The target, a DUF222 domain-containing protein from Streptomyces (possibly a single domain of it): MAWIQAQQVGLLADIEADALDARPDGMGWADYDWDFACEDVACALKLSGNTAAERLAVATALEGRFPTTVGLLERGEICYLQAKAVTEVTGTLDPEAAGRVEAMVLPKMPGQSVGQTRRALNRRC

The starting design, an 87-residue minibinder: SLEAQVDRLWGEAQALAKEMQAAKTKAEVEATYPRAKAKVQQLLAKMKEFKRNTPKSPKNLAIRRRQALQPLETLQIMAEALIKANQ

The site was almost entirely helical. On the target, W3 and I4 lay at one end, L11, L12, I15, V41, A44 and L45 formed a nonpolar middle, and D14, D18, D21 and D40 made an acidic border. The binder's second helix met target W3 through K37 and Q41. Its third helix laid L69 and L72 along the site, while R65 formed salt bridges with target D14 and D18, and R66 with target D40.

All structures and binding effects described here came from computation, and only experiments could confirm them. Each mutant was made from, and compared with, the baseline, meaning the best design up to that point. Mutations always refer to the binder.

L75K/Q76K was predicted to destabilize the complex severely. Both positions lay in the third helix, where Q76 had rested against target I4 and L75 had grazed it. Two positive charges may have been a poor match for that nonpolar side chain, but the mutant could not be placed reliably on the target, so its contacts were unknown. The starting design remained the baseline.

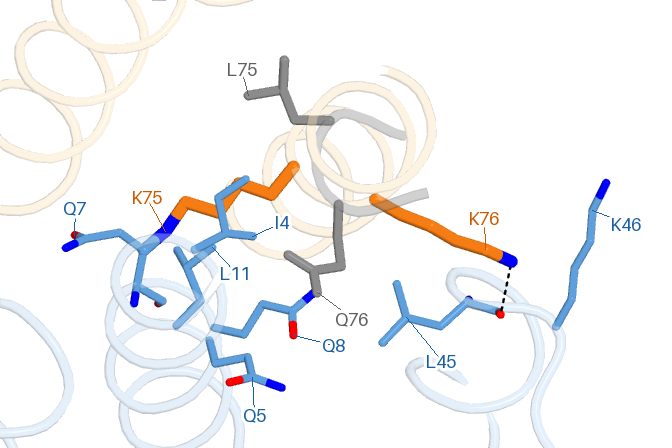
L75K and Q76K near target I4, Q7 and Q8, with old side chains in gray, new ones in orange and target residues in blue. Throughout, dashed lines are the polar contacts of just the one model drawn; some don't hold up in repeat predictions, and the text doesn't count them.

R65Q/L72F also brought a large predicted destabilization and was dropped. Binder R65 had leaned on target L11 while pairing with D14 and D18, and binder L72 had fitted against target I4, Q7 and Q8. Glutamine cannot form salt bridges, and phenylalanine needs more room than leucine. Either could have mattered, and no dependable binding geometry emerged to distinguish them.

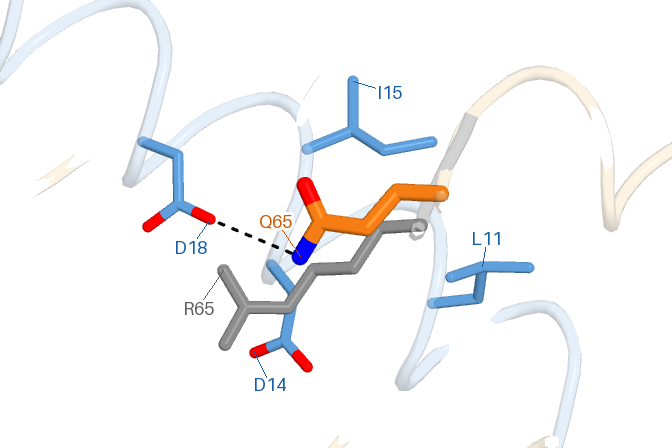
R65Q beside target L11, D14, I15 and D18.

Q41Y/A79Y left predicted stability about where it was. Binder Y41 lay against target W3, as the glutamine had, while position 79 traded a marginal touch on target I4 for contact with M1. Binder K51 also gained a salt bridge to target D14. The added contacts brought no clear benefit, and neither tyrosine was kept.

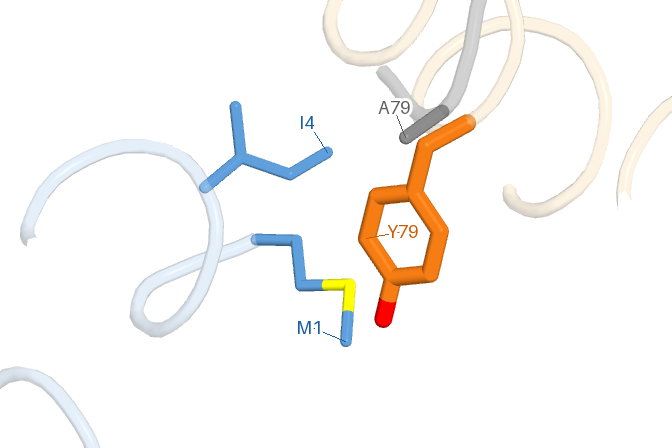
A79Y with target M1 and I4.

With R66D/L69W, the complex was predicted to be about as stable as the baseline. Binder R66 had contacted target I15 and A37 and paired with D40, whereas D66 only brushed target A44. At position 69, tryptophan kept target L11 and L12 but exchanged I15, V41 and A44 for Q8, L45 and R55. The binder shifted, losing some packing elsewhere while its K51 paired with target D18 and D21. That rearrangement may have offset the charge reversal. The baseline was unchanged.

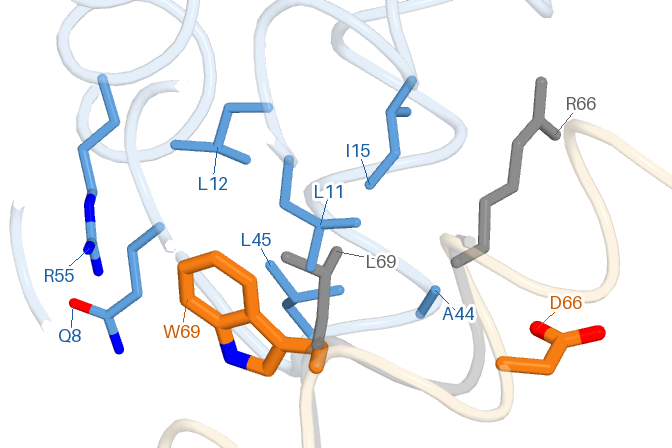
R66D and L69W among target Q8, L11, L12, I15, A44, L45 and R55.

Q41K/R66L was predicted to destabilize the complex greatly and was set aside. Binder K41 still met target W3. Binder L66 lay against target I15, D40 and V41 but could not replace the arginine's salt bridge, and binder L69 lost target V41 and A44. Covering an aspartate with a nonpolar group, with no new charge pair to compensate, was a plausible cost, although the lysine may have contributed.

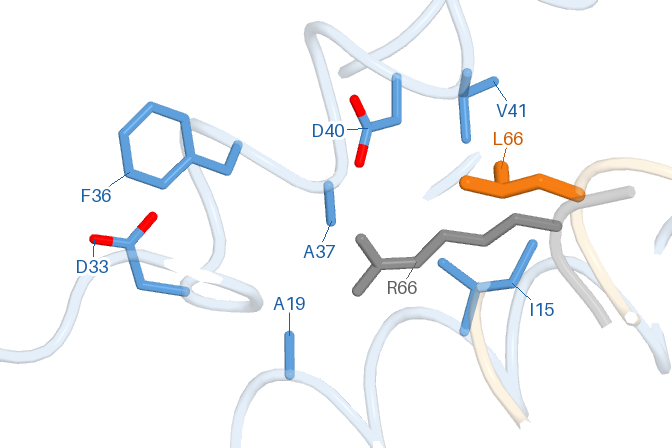
R66L facing target I15, A37, D40 and V41.

For S57E/L69V, the prediction was a far less stable complex, and the baseline stood. The binder's loop residue S57 had been just within reach of target D18, so glutamate there risked repulsion. Binder L69 had spanned target L11, L12, I15, V41 and A44, a patch that the shorter valine might not fill. Both explanations were tentative because the mutant's placement was uncertain.

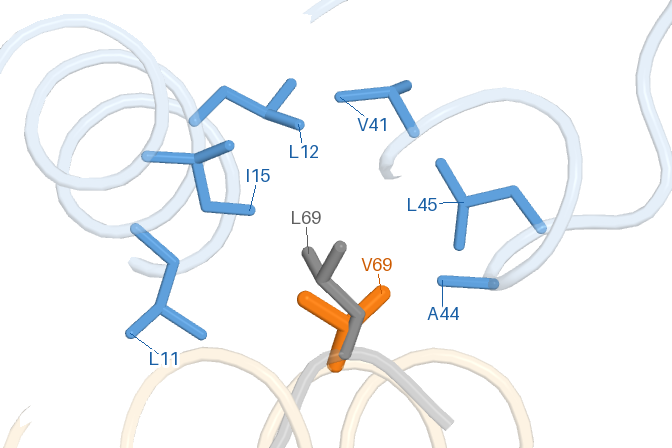
L69V with target L11, L12, I15, V41, A44 and L45.

A large predicted destabilization followed Q41R/E73K, which was also discarded. Binder Q41 had touched target W3, and binder E73 had hydrogen-bonded to target Q8 while resting on L45. Lysine cannot accept a hydrogen bond as glutamate does, which might have broken the link to Q8. Without a trustworthy model of the bound mutant, however, neither mutation could be singled out.

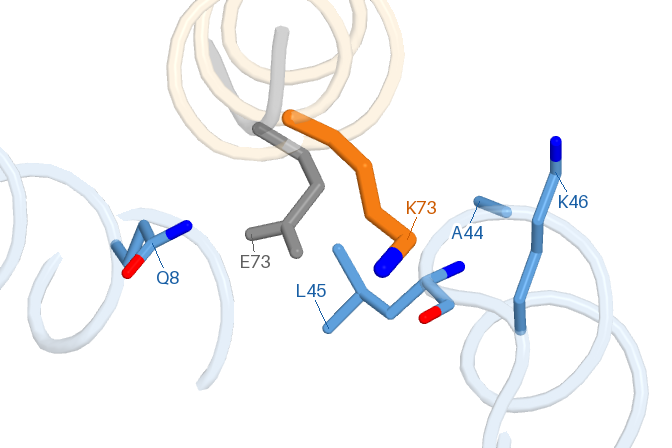
E73K overlaid on the earlier design's pose, near target Q8, A44, L45 and K46.

A4S/W10N was predicted to destabilize the complex and was not retained. Neither first-helix position made steady contact with the target, before or after. Elsewhere, binder R66 lost target A37, but other contacts appeared, including a salt bridge from binder E73 to target R55. The contacts did not explain the result. Serine and asparagine favor helices less than the residues they replaced, so the cost may have lain in the binder's own fold.

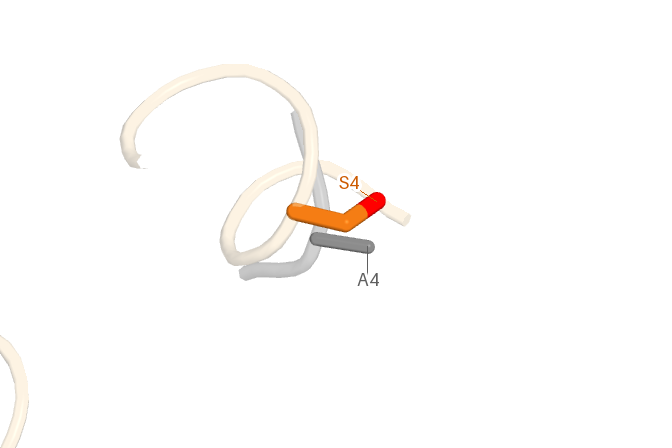
A4S on the binder, with no target residue near enough to be drawn.

Q41E/Q76N was predicted to stabilize the complex and became the baseline. Binder E41 lay against target W3 and binder N76 against target I4, just as the two glutamines had. One mutation added a negative charge and the other shortened a side chain, but the unchanged contacts revealed neither the reason for the gain nor which was responsible.

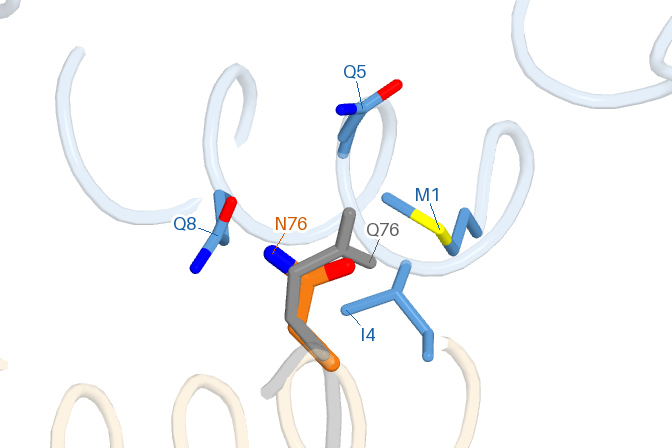
Q76N near target M1, I4, Q5 and Q8.

K37R/R65Y sharply destabilized the modelled complex relative to this new baseline and was rejected. Binder R37 kept the lysine's contact with target W3. Binder Y65 covered target L11, D14, I15 and D18, but the arginine's salt bridge to D18 was gone. A neutral ring may have served those aspartates less well than a positive charge, though K37R could have shared the blame.

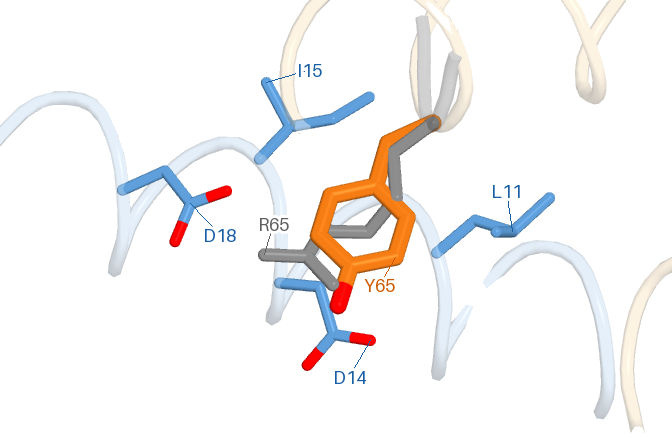
R65Y against target L11, D14, I15 and D18.

For P58K/A79K, the prediction was a more stable complex. Binder P58, early in the third helix, had made no lasting target contact, whereas K58 formed a salt bridge with target D21. Farther along, A79 had only skimmed target M1 and I4, and the longer lysine settled against both. Lysine offers a charged tip and a nonpolar stem, and either role may have helped. Both mutations joined the baseline.

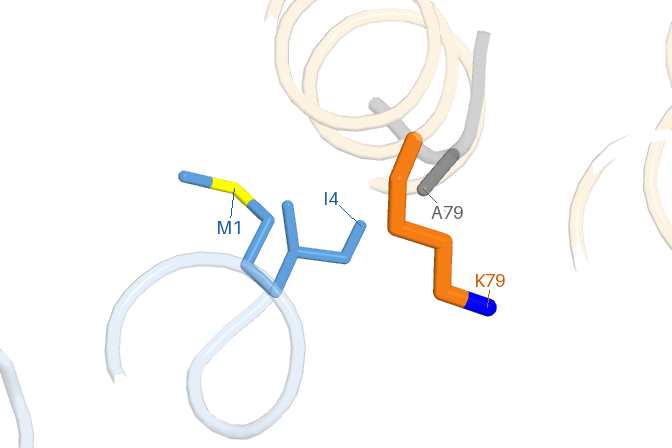
A79K beside target M1 and I4.

K37R/R66Y was predicted to destabilize the complex strongly and went no further. Binder R37 again stayed on target W3. Binder Y66 contacted target I15, D40 and V41 without the former salt bridge to D40. Binder A62 and R65 also lost packing against target D18. As with R66L, a neutral side chain now lay on the aspartate, but K37R had appeared in two heavily destabilized mutants and remained a possible cause.

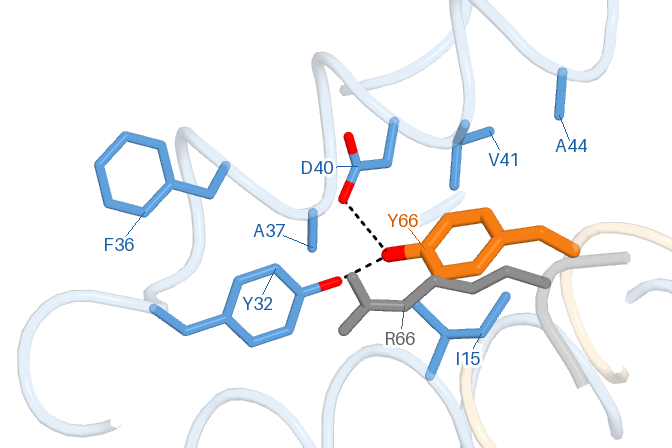
R66Y near target I15, A37, D40 and V41.

A68Y/P71T was predicted to stabilize the complex greatly. In the third helix, A68 had scarcely reached target L11 and P71 had had no steady partner. Now Y68 spread across target L11, D14 and I15, and T71 also met L11. The tyrosine probably covered surface that alanine left open, and removing a proline may have made the helix more regular, but their contributions could not be separated.

The binder also moved on the target. Its K56 replaced K58 as the partner of target D21, and its V40 reached target W3. Binder R65 left target L11 and now paired with D40, while binder R64 paired with target D18. Both mutations were carried forward, and the new arrangement with them.

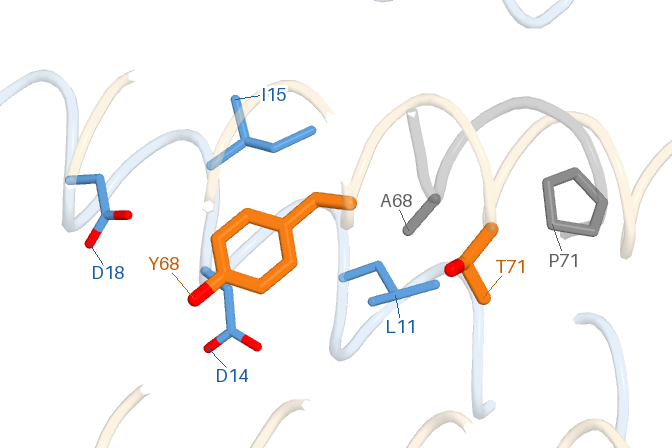
A68Y and P71T with target L11, D14, I15 and D18, the old binder superimposed on the new pose.

E73W/L75V made no clear difference to predicted stability and was not adopted. Binder W73, like the glutamate, only grazed target A44, so its large ring added little direct contact. Binder V75 kept target I4 and Q8 but gave up W3 and Q7. New hydrogen bonds from binder N76 and K79 to target Q8 may have balanced the losses, which included a backbone hydrogen bond from binder L72 to that same glutamine.

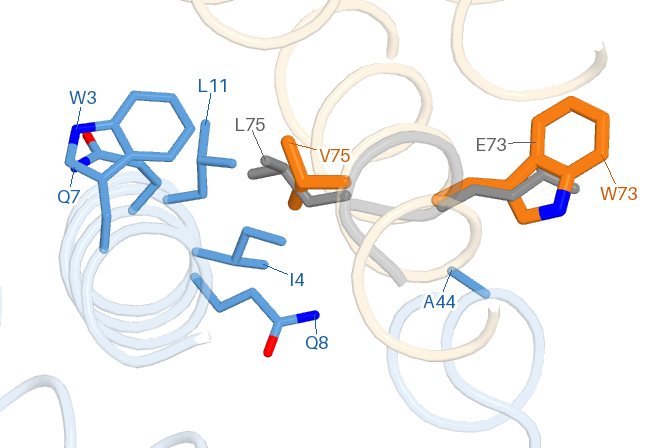
E73W and L75V near target W3, I4, Q7, Q8 and A44.

Y33N/R64K was predicted neither to stabilize nor to destabilize the complex appreciably. In the second helix, Y33 had rested on target I4, and asparagine lost that contact, although binder M78 picked up I4. Binder K64 preserved the arginine's salt bridge to target D18, suggesting that either positive residue could serve. The baseline stayed in place.

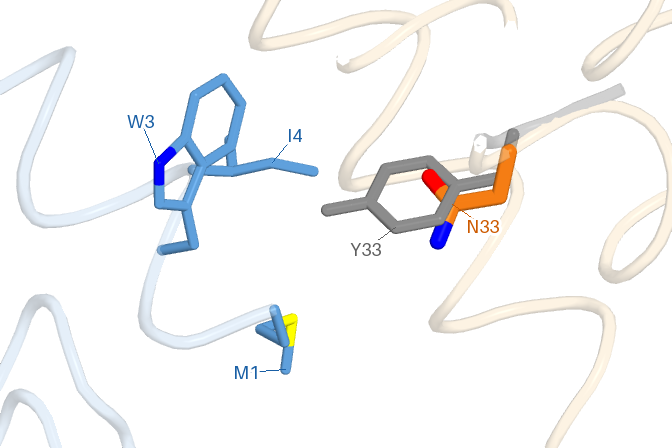
Y33N with target M1, W3 and I4.

Predicted stability held roughly level with E41K/K56N, which was not kept. Binder position 41 contacted target W3 with either charge. In the loop, N56 gave up the lysine's salt bridge to target D21, and elsewhere binder L75 lost target W3. Unless the mutations offset each other, neither the charge at 41 nor this peripheral salt bridge mattered much in this arrangement.

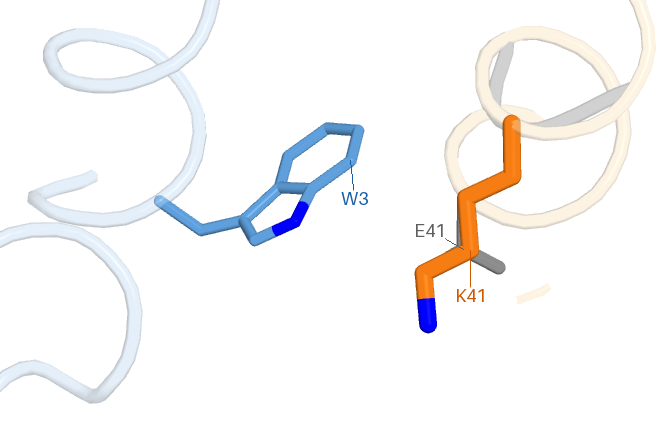
E41K beside target W3.

K56R/L69K was predicted to destabilize the complex drastically and was discarded. Binder K56 had paired with target D21, as arginine could in principle, and binder L69 had sat against target I15, D40 and V41. Placing a charge against the isoleucine and valine seemed the likelier problem, even with an aspartate nearby. No reliable bound structure was obtained to support that reading.

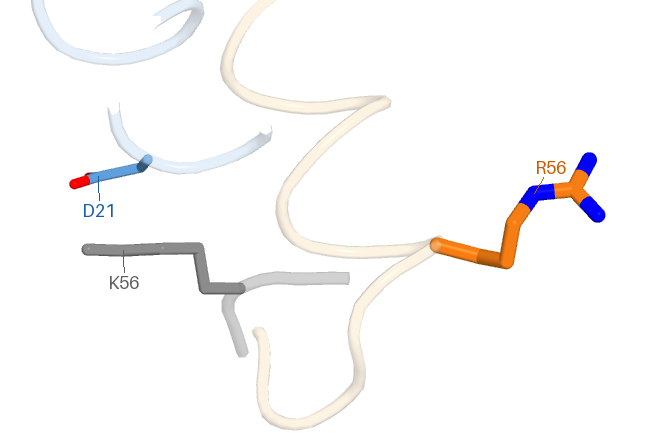
K56R overlaid on the earlier design's pose, next to target D21.

R65K/L75T had little net effect on the modelled complex's stability. Binder K65 lost the arginine's packing on target I15 and A37 but kept the salt bridge to D40. Binder T75 exchanged the leucine's wider contact with target W3, I4, Q7 and Q8 for packing and a hydrogen bond at Q8 alone. New contacts from binder L72 and N76 to target L45 may have helped compensate. Neither mutation was retained.

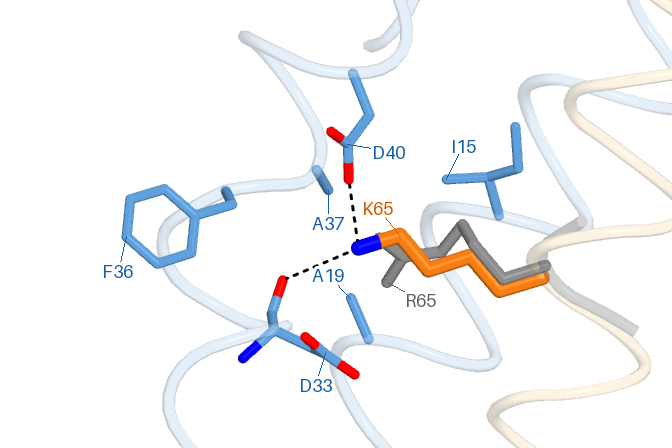
R65K facing target I15, A37 and D40.

K56N/K79Q gave essentially the baseline's predicted stability and did not replace it. Binder N56 only skirted target D21, again without the salt bridge. Binder Q79 kept target I4 and lost M1, but also removed a positive charge that had been close to target R55. Relief of that repulsion may have balanced the lost contacts.

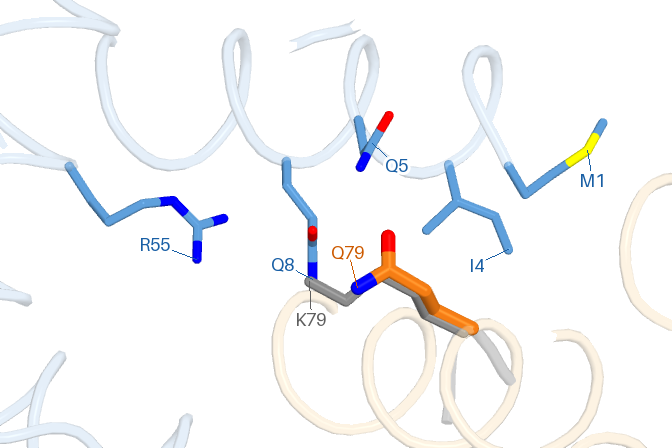
K79Q among target M1, I4, Q8 and R55.

The best design overall carried Q41E/P58K/A68Y/P71T/Q76N/A79K. It was predicted to form a far more stable complex than the starting design, and its interface was modelled with confidence.

Its sequence: SLEAQVDRLWGEAQALAKEMQAAKTKAEVEATYPRAKAKVEQLLAKMKEFKRNTPKSKKNLAIRRRQYLQTLETLNIMKEALIKANQ

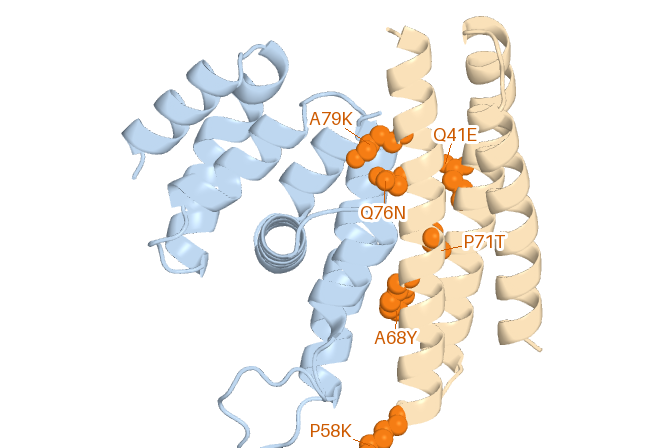
The whole final complex, with the target in pale blue, the binder in pale orange and side chains that differ from the start as orange spheres.

Against this target, the predictions favored a third helix with an uncharged, largely nonpolar central face. Binder Y68, L69, T71 and L72 together covered target L11, L12, I15 and V41, and the largest predicted gain came from pairing an aromatic residue at 68 with threonine in place of proline at 71. Beside this core, they favored positive side chains at binder 64 and 65 for target D18 and D40, with arginine or lysine tolerated. At the other end, binder K37, V40 and E41 surrounded target W3, while binder L75 and K79 covered target I4. In the final arrangement, binder positions 33, 41, 56, 73, 75 and 79 all accepted substitutions with little predicted change.

The predictions disfavored mutants with a shorter or charged residue at binder 69, a neutral residue at 65, or lysines at both 75 and 76. In the earlier arrangement, they also disfavored those with leucine or tyrosine at 66, or arginine at 37. Because every mutation was tried with a partner, these were cautions about combinations, and the most consistent preference was for a well-filled nonpolar center with positive charges facing the target's acidic border.